Nanobody variants against a STAS/SEC14 domain protein

The surface this nanobody covers consists of two helical stretches, the loops that follow them and a short strand. It belongs to a STAS/SEC14 domain-containing protein from Hymenobacteraceae, and the sequence here may be just one domain.

Target: MLALVSIMILFNSPLIRLDYSPATDILIADLSASYEFYTLEVQEALSTIAKYIRHYDVKNLLMDSRKRVIQIETERYATIMAEYIRELESTRLQKLARLRTGNTDRENLAKTMQEQVVTAFQMKTFTDMEQALTWLQLK

Starting nanobody: EVQLVESGGGLVQTGDSLRLSCAASGSILSNNAVAWFRQAPGKQRELVARVYSNGAIEYADFAKVRFTISRDTAKQTVYLQMSSLRPEDTAVYYCAVNVRGEGYWGQGTQVTVSS

Co-folded model of the target and the binder:
């Protein structure tokens, strides 16, 4: 109930929608538009997320990109994601929950990145939105 | 169970060197990703240096000339060699390890650099 009452739309464009709940300090980044994303679009969306996390001092991020099609070679996409992670480490972000996609290559990359590095914030992958939101609210 | 204990911090002078150690339980430092982070009072936690699970090393810009991360798998210890220390290096230094996708952190060791 509280989260529904407190939700603010901070940004909304064809690339990304950002909803923020001050009560839980959760930013929901919805990249679920049925739109093909290339290098510039992915970089723009990720930069926007980082900008709003810094501006609003966000501690908890939910990333939902389950419907987005990424048209970028896997190694280049991995480089882009690594730079994004580094940018997020310069904020006060504490937790990042990502929703599992149906794309095998993206899930393999996410697993590898989650296992190959220690980040300043926690990262976890969930299949269930409610489980992800519950985890983000744990202290 | 994963346990990490940092040591080697203390009060030093500008320009000094200091080596931090992070002792790990079991054999968790053989192939797991490890890192050092630091947090000064009132500031955000920031990366100092990390070793990816494949062995690649990354340093923060402020550390890449003055600091060296290394590990001794026989001793299950990760080190951070710090040289040319400056007052802005004053912070609590934390070691962390990734075990099966989960990050584990030590309690931290204080480094204080006086002018």
């Amino acid at each position: 109930m509280l989260a529904l009452v407190s939700i603010m739309i901070l940004f909304n464009s064809p690339l990304i929608r950002l909803d923020y709940s001050p009560a839980t300090d959760i930013l929901i980044a919805d990249l679920s538009a049925s739109y093909e994303f290339y290098t510039l679009e992915v970089q723009e969306a990720l930069s926007t997320i980082a900008k709003y996390i810094r501006h609003y001092d966000v501690k908890n991020l939910l990333m939902d990109s389950r419907k987005r099609v990424i048209q970028i070679e896997t190694e280049r996409y991995a480089t882009i994601m690594a730079e994004y992670i580094r940018e997020l480490e310069s904020t006060r972000l504490q937790k990042l929950a990502r929703l599992r996609t149906g794309n095998t290559d993206r899930e393999n990359l996410a697993k590898t990145m989650q296992e190959q590095v220690v980040t300043a914030f926690q990262m976890k992958t969930f299949t269930d939105m409610e489980q992800a939101l519950t985890w983000l609210q744990l202290k | 169970e994963v346990q990490l204990v940092e040591s080697g911090g203390g009060l030093v002078q500008t320009g000094d060197s200091l080596r931090l150690s992070c002792a790990a339980s079991g054999s968790i430092l053989s192939n797991n990703a490890v890192a050092w982070f630091r947090q000064a009072p009132g500031k955000q936690r920031e990366l100092v240096a990390r070793v990816y699970s494949n062995g690649a090393i990354e340093y923060a810009d402020f550390a890449k000339v003055r600091f060296t991360i290394s590990r001794d798998t026989a001793k299950q210890t990760v080190y951070l060699q710090m040289s040319s220390l400056r007052p802005e290096d004053t912070a609590v230094y934390y070691c962390a390890v990734n075990v099966r996708g989960e990050g584990y952190w030590g309690q931290g060791t204080q480094v204080t650099v006086s002018s």

All structures and outcomes here are computed rather than measured, with each replacement's effect inferred from how a structure prediction model rates the interface. Numbering runs sequentially along each chain, without an antibody scheme. Every variant is built on and compared with the best design so far, called the reference, and replacements are always in the binder.

1. Y52F+G101S. Y52 in CDR2 rests against target Q116 and V117, while G101 in CDR3 grazes target Q114 and E115. This variant's predicted affinity sinks below that of the starting design, which stays the reference. F52 keeps the same partners, S101 makes only glancing contacts, and binder S53 stops packing against target Q116. Neither replacement can be blamed separately.

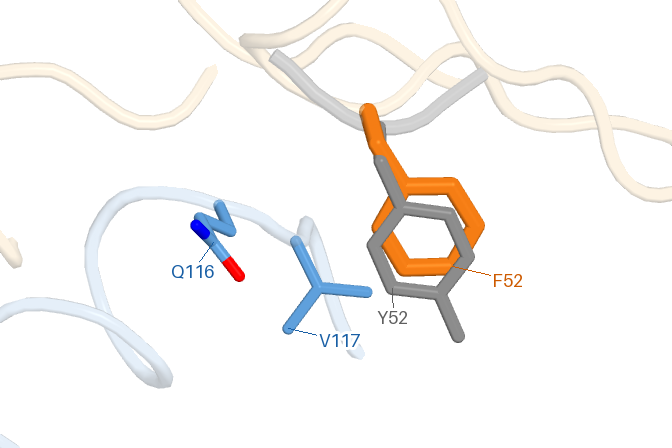
Y52F beside target Q116 and V117, with the old side chain gray, the new one orange and target residues blue. In every panel, a dashed line is a polar contact in that particular model; some don't hold up in repeat predictions, and the text doesn't count them.

2. A33S+G103N. A33 in CDR1 touches target V117, and G103 in CDR3 has no steady partner. Carrying both replacements, the binder improves in predicted binding and becomes the reference. S33 contacts target V117 and V118 and hydrogen bonds to the V118 backbone. N103 lies against target V118, bonds to the T119 and F121 backbone, and reaches Q122 through its own backbone. Small polar side chains plausibly suit this loop by satisfying its exposed main chain, though the credit belongs to the pair.

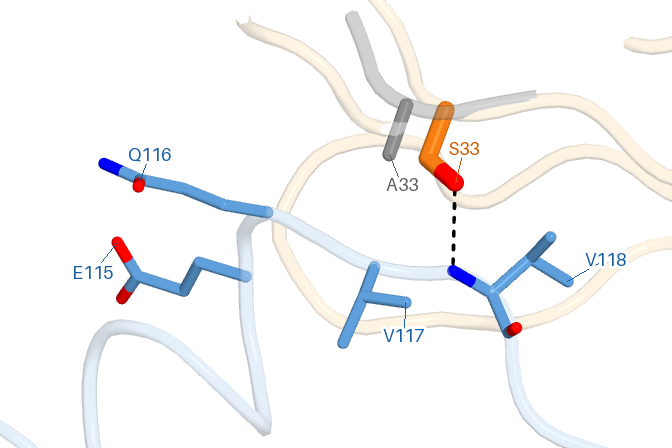
A33S with target E115, Q116, V117 and V118.

3. Y52L. In the reference, Y52 leans on target V117. Once leucine is in place, the modelled interaction strengthens, and Y52L is carried forward with A33S+G103N. L52 still touches target V117, while binder N98 loses its contact there. A smaller aliphatic group may fit the valine better, but the contacts don't explain the gain.

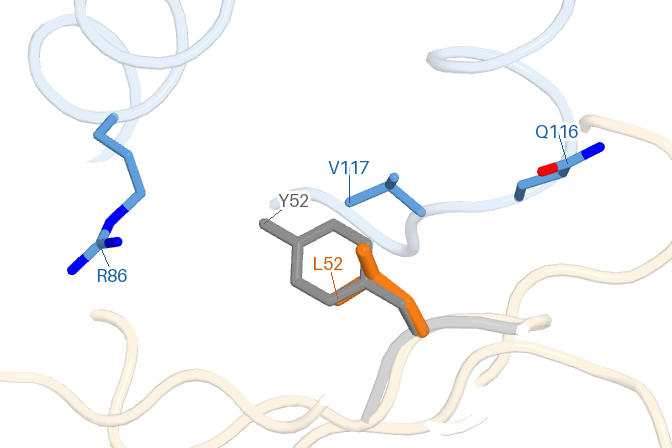
Y52L with target R86, Q116 and V117.

4. E58D+V97G. E58 in CDR2 forms a salt bridge with target R86, and V97 in CDR3 brushes target V118. Affinity is predicted to fall below the reference's. D58 keeps the bridge, but the backbone of binder G101 loses a hydrogen bond to target Q122. The shorter acid could be less well placed, or glycine could loosen CDR3.

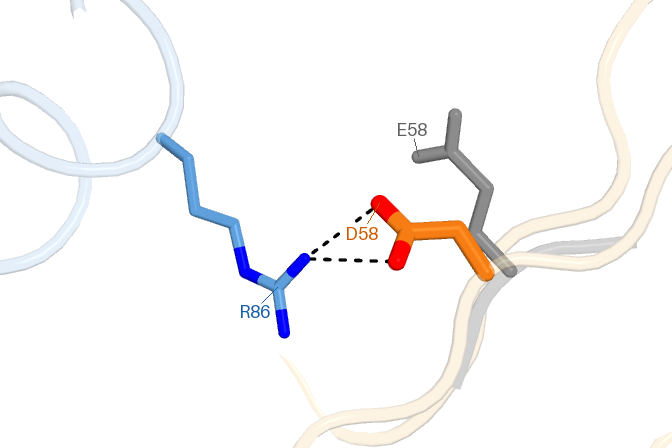
E58D with target R86.

5. S53I+Y59F. In CDR2, S53 bonds to the target Q116 backbone through both hydroxyl and main chain, while Y59 skims target R86. With this pair, predicted binding is severely impaired relative to the reference. I53 still touches Q116 but without those bonds, and the F59 backbone bonds to R86. Losing the serine's polar anchor is a plausible contributor.

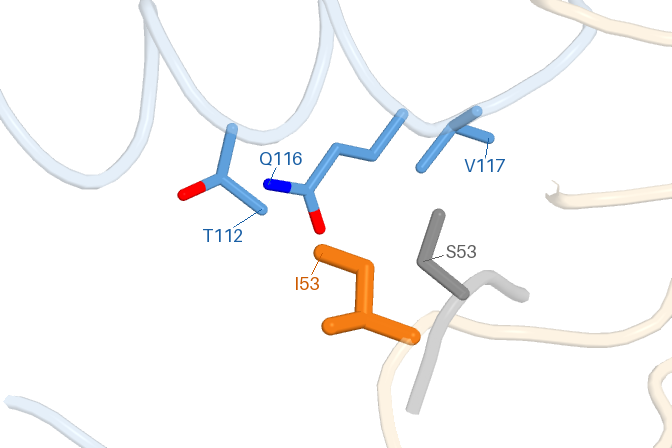
S53I with target T112, Q116 and V117, the old binder laid onto the new pose.

6. V34Y+E58Y. V34 in CDR1 hardly reaches target V118, and E58 pairs with target R86. Once both become tyrosine, the computed interaction is badly undermined. The model cannot place the binder reliably, so there are no new contacts to interpret. Removing the charge or crowding the nanobody's core at position 34 might be responsible.

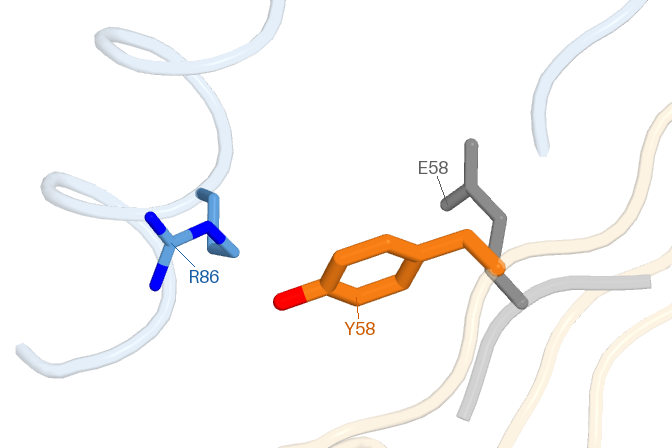
E58Y with target R86.

7. N31I. N31 in CDR1 makes no lasting target contact. The variant's expected affinity drops far below the reference's. I31 has no steady partner either, yet binder S53 and N98 lose their hydrogen bonds to the backbone of target Q116 and Q114, respectively. This suggests that N31 helps shape the loops that do touch the target.

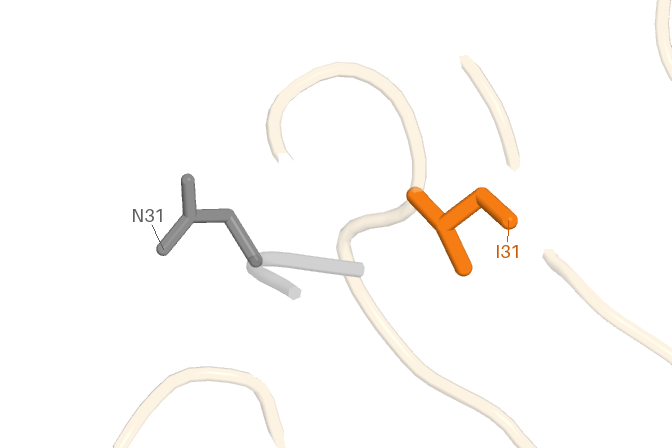
N31I, the old binder laid onto the new pose, with no target residue close enough to draw.

8. S53N. Serine's hydroxyl and main chain both bond to target Q116. Carrying asparagine, the binder is predicted to bind less well than the reference. N53 retains the main-chain bond and packing but lacks the side-chain bond. A new salt bridge between binder E102 and target K124 does not compensate, so the short hydroxyl seems to matter.

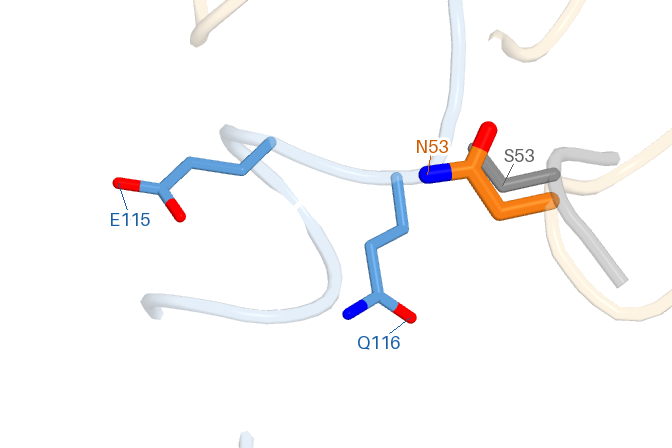
S53N with target E115 and Q116.

9. S53R+A96G. S53 holds the target Q116 backbone, and A96 in CDR3 lightly touches target V118. With these made, the modelled interaction is weaker than the reference's. R53, like asparagine, keeps the main-chain bond without replacing the hydroxyl's. Binder G101 also releases target Q122, so a more flexible CDR3 may share the blame.

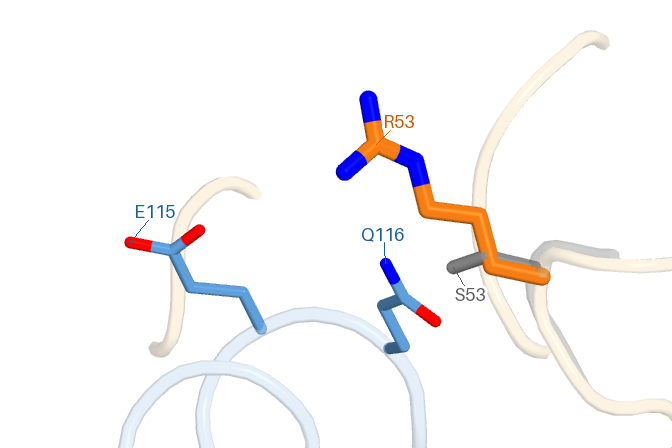
S53R with target E115 and Q116.

10. G101L+N103D. The G101 backbone bonds to target Q122, and N103 engages target V118, T119, F121 and Q122. Predicted affinity sinks far below the reference's, and no dependable binding pose emerges. Aspartate cannot donate hydrogen bonds as the amide can, and leucine may not fit the CDR3 turn; either could account for this.

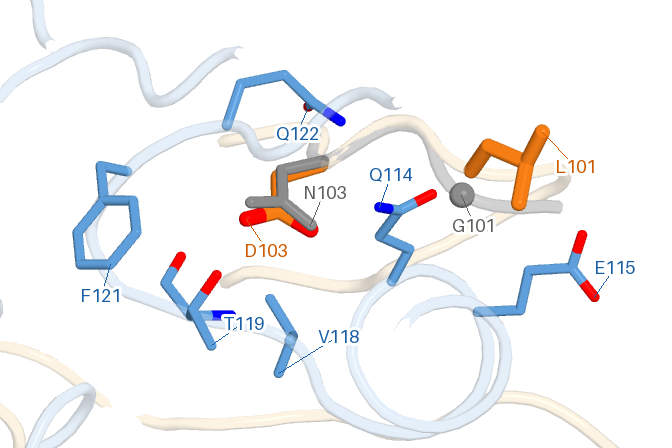
G101L+N103D laid onto the earlier design's pose, with target Q114, E115, V118, T119, F121 and Q122.

11. E58P+Y59F. E58 bridges to target R86, which Y59 only grazes. Carrying these, the binder is greatly impaired in predicted binding. P58 has no steady partner, F59 meets target T79 and bonds to R86 through its backbone, and binder S53 loses its main-chain bond to target Q116. Proline removes the charge and may distort CDR2, although Y59F is not cleared.

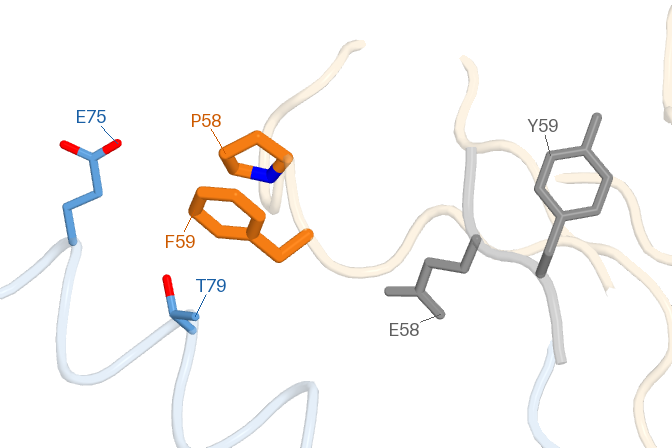
E58P+Y59F with target E75 and T79, the old binder laid onto the new pose.

12. L52Y+N103H. L52 sits against target V117, and N103 bonds to the backbone of target T119 and F121. After both replacements, the computed interaction is weakened. Y52 still touches V117, while H103 bonds to T119 but no longer to F121 or Q122. Since tyrosine already fares worse than leucine at position 52, histidine's own cost is uncertain.

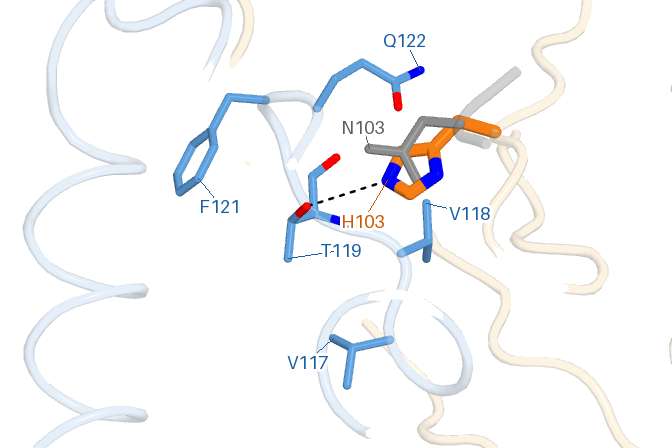
N103H with target V117, V118, T119, F121 and Q122.

13. R50T+N98V. R50 in CDR2 forms a salt bridge with target E89, covers V117 and V118, and bonds to the V118 backbone. N98 in CDR3 bonds to the target Q114 backbone. The variant's predicted affinity lands far below the reference's. T50 merely brushes target R86, V98 packs without hydrogen bonding, and binder S33 leaves target V117 and V118 for Q116. These losses apparently outweigh any relief of repulsion between binder R50 and target R86.

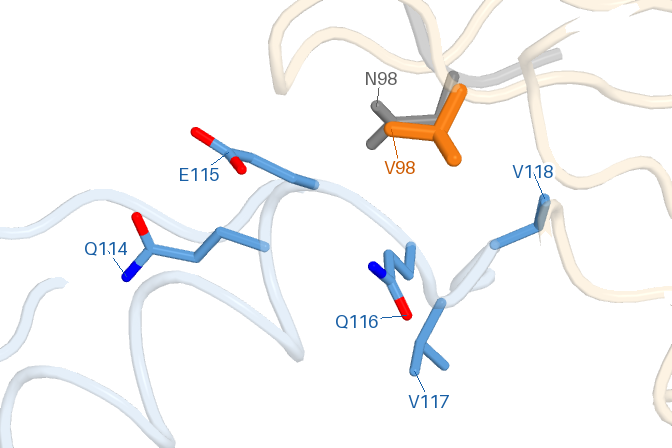
N98V with target Q114 through V118.

14. S33A+N103G. S33 bonds to the backbone of target V118, and N103 to that of T119 and F121. With both reverted, the binder is predicted to bind much worse than the reference. A33 touches only target V117, and G103 has no stable contact. The polar pair thus appears to matter with L52 present too.

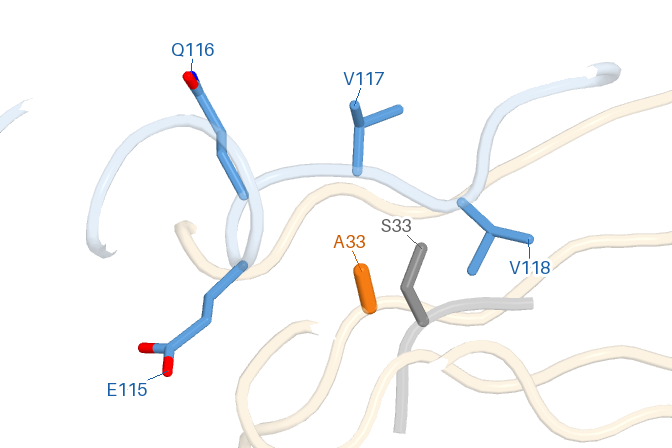
S33A with target E115, Q116, V117 and V118.

15. S53N+Y59Q. S53 is hydrogen bonded to target Q116, and Y59 just reaches target R86. Once these are replaced, the modelled interaction is undermined. Q59 stays peripheral, and N53 touches Q116 without even the main-chain bond. S53N alone is unfavorable, so it may be enough to explain the result.

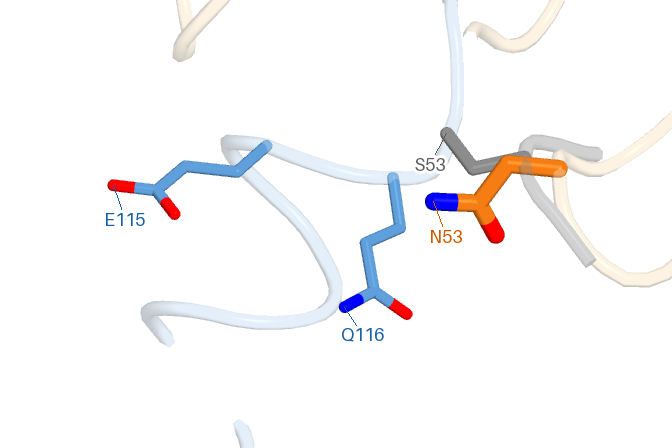
S53N with target E115 and Q116.

The best design overall is variant 3, which carries A33S+Y52L+G103N. Its predicted binding is far better than the starting design's, and its interface is modelled with moderate confidence.

Final nanobody: EVQLVESGGGLVQTGDSLRLSCAASGSILSNNSVAWFRQAPGKQRELVARVLSNGAIEYADFAKVRFTISRDTAKQTVYLQMSSLRPEDTAVYYCAVNVRGENYWGQGTQVTVSS

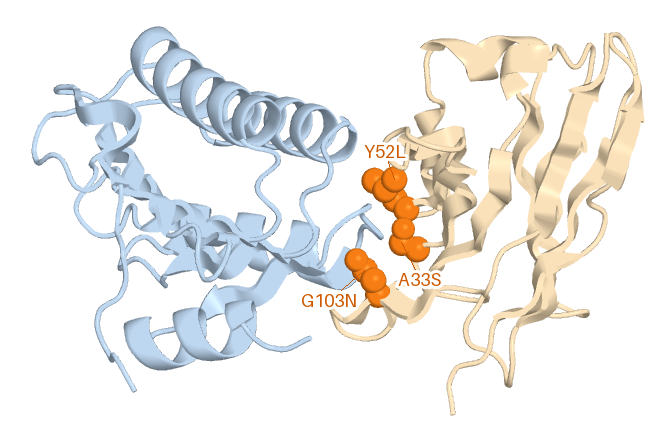
The final complex, target pale blue and binder pale orange, with side chains that differ from the start as orange spheres.

So what does this target want? The predictions favor a binder that hydrogen bonds to the target backbone from Q114 to F121 while covering V117 and V118. Compact polar side chains do much of that: serine at binder positions 33 and 53, and asparagine at 98 and 103, though only S53 is tested alone. Leucine is preferred to tyrosine at 52. The favored design also keeps binder R50 opposite target E89 and binder E58 opposite target R86, with framework F37 and W105 against target A120.

The predictions argue against larger side chains at binder position 53 and against combinations that strip out those charges or hydrogen bond donors. They also favor keeping binder N31, where isoleucine is costly even though neither residue makes steady contact with the target.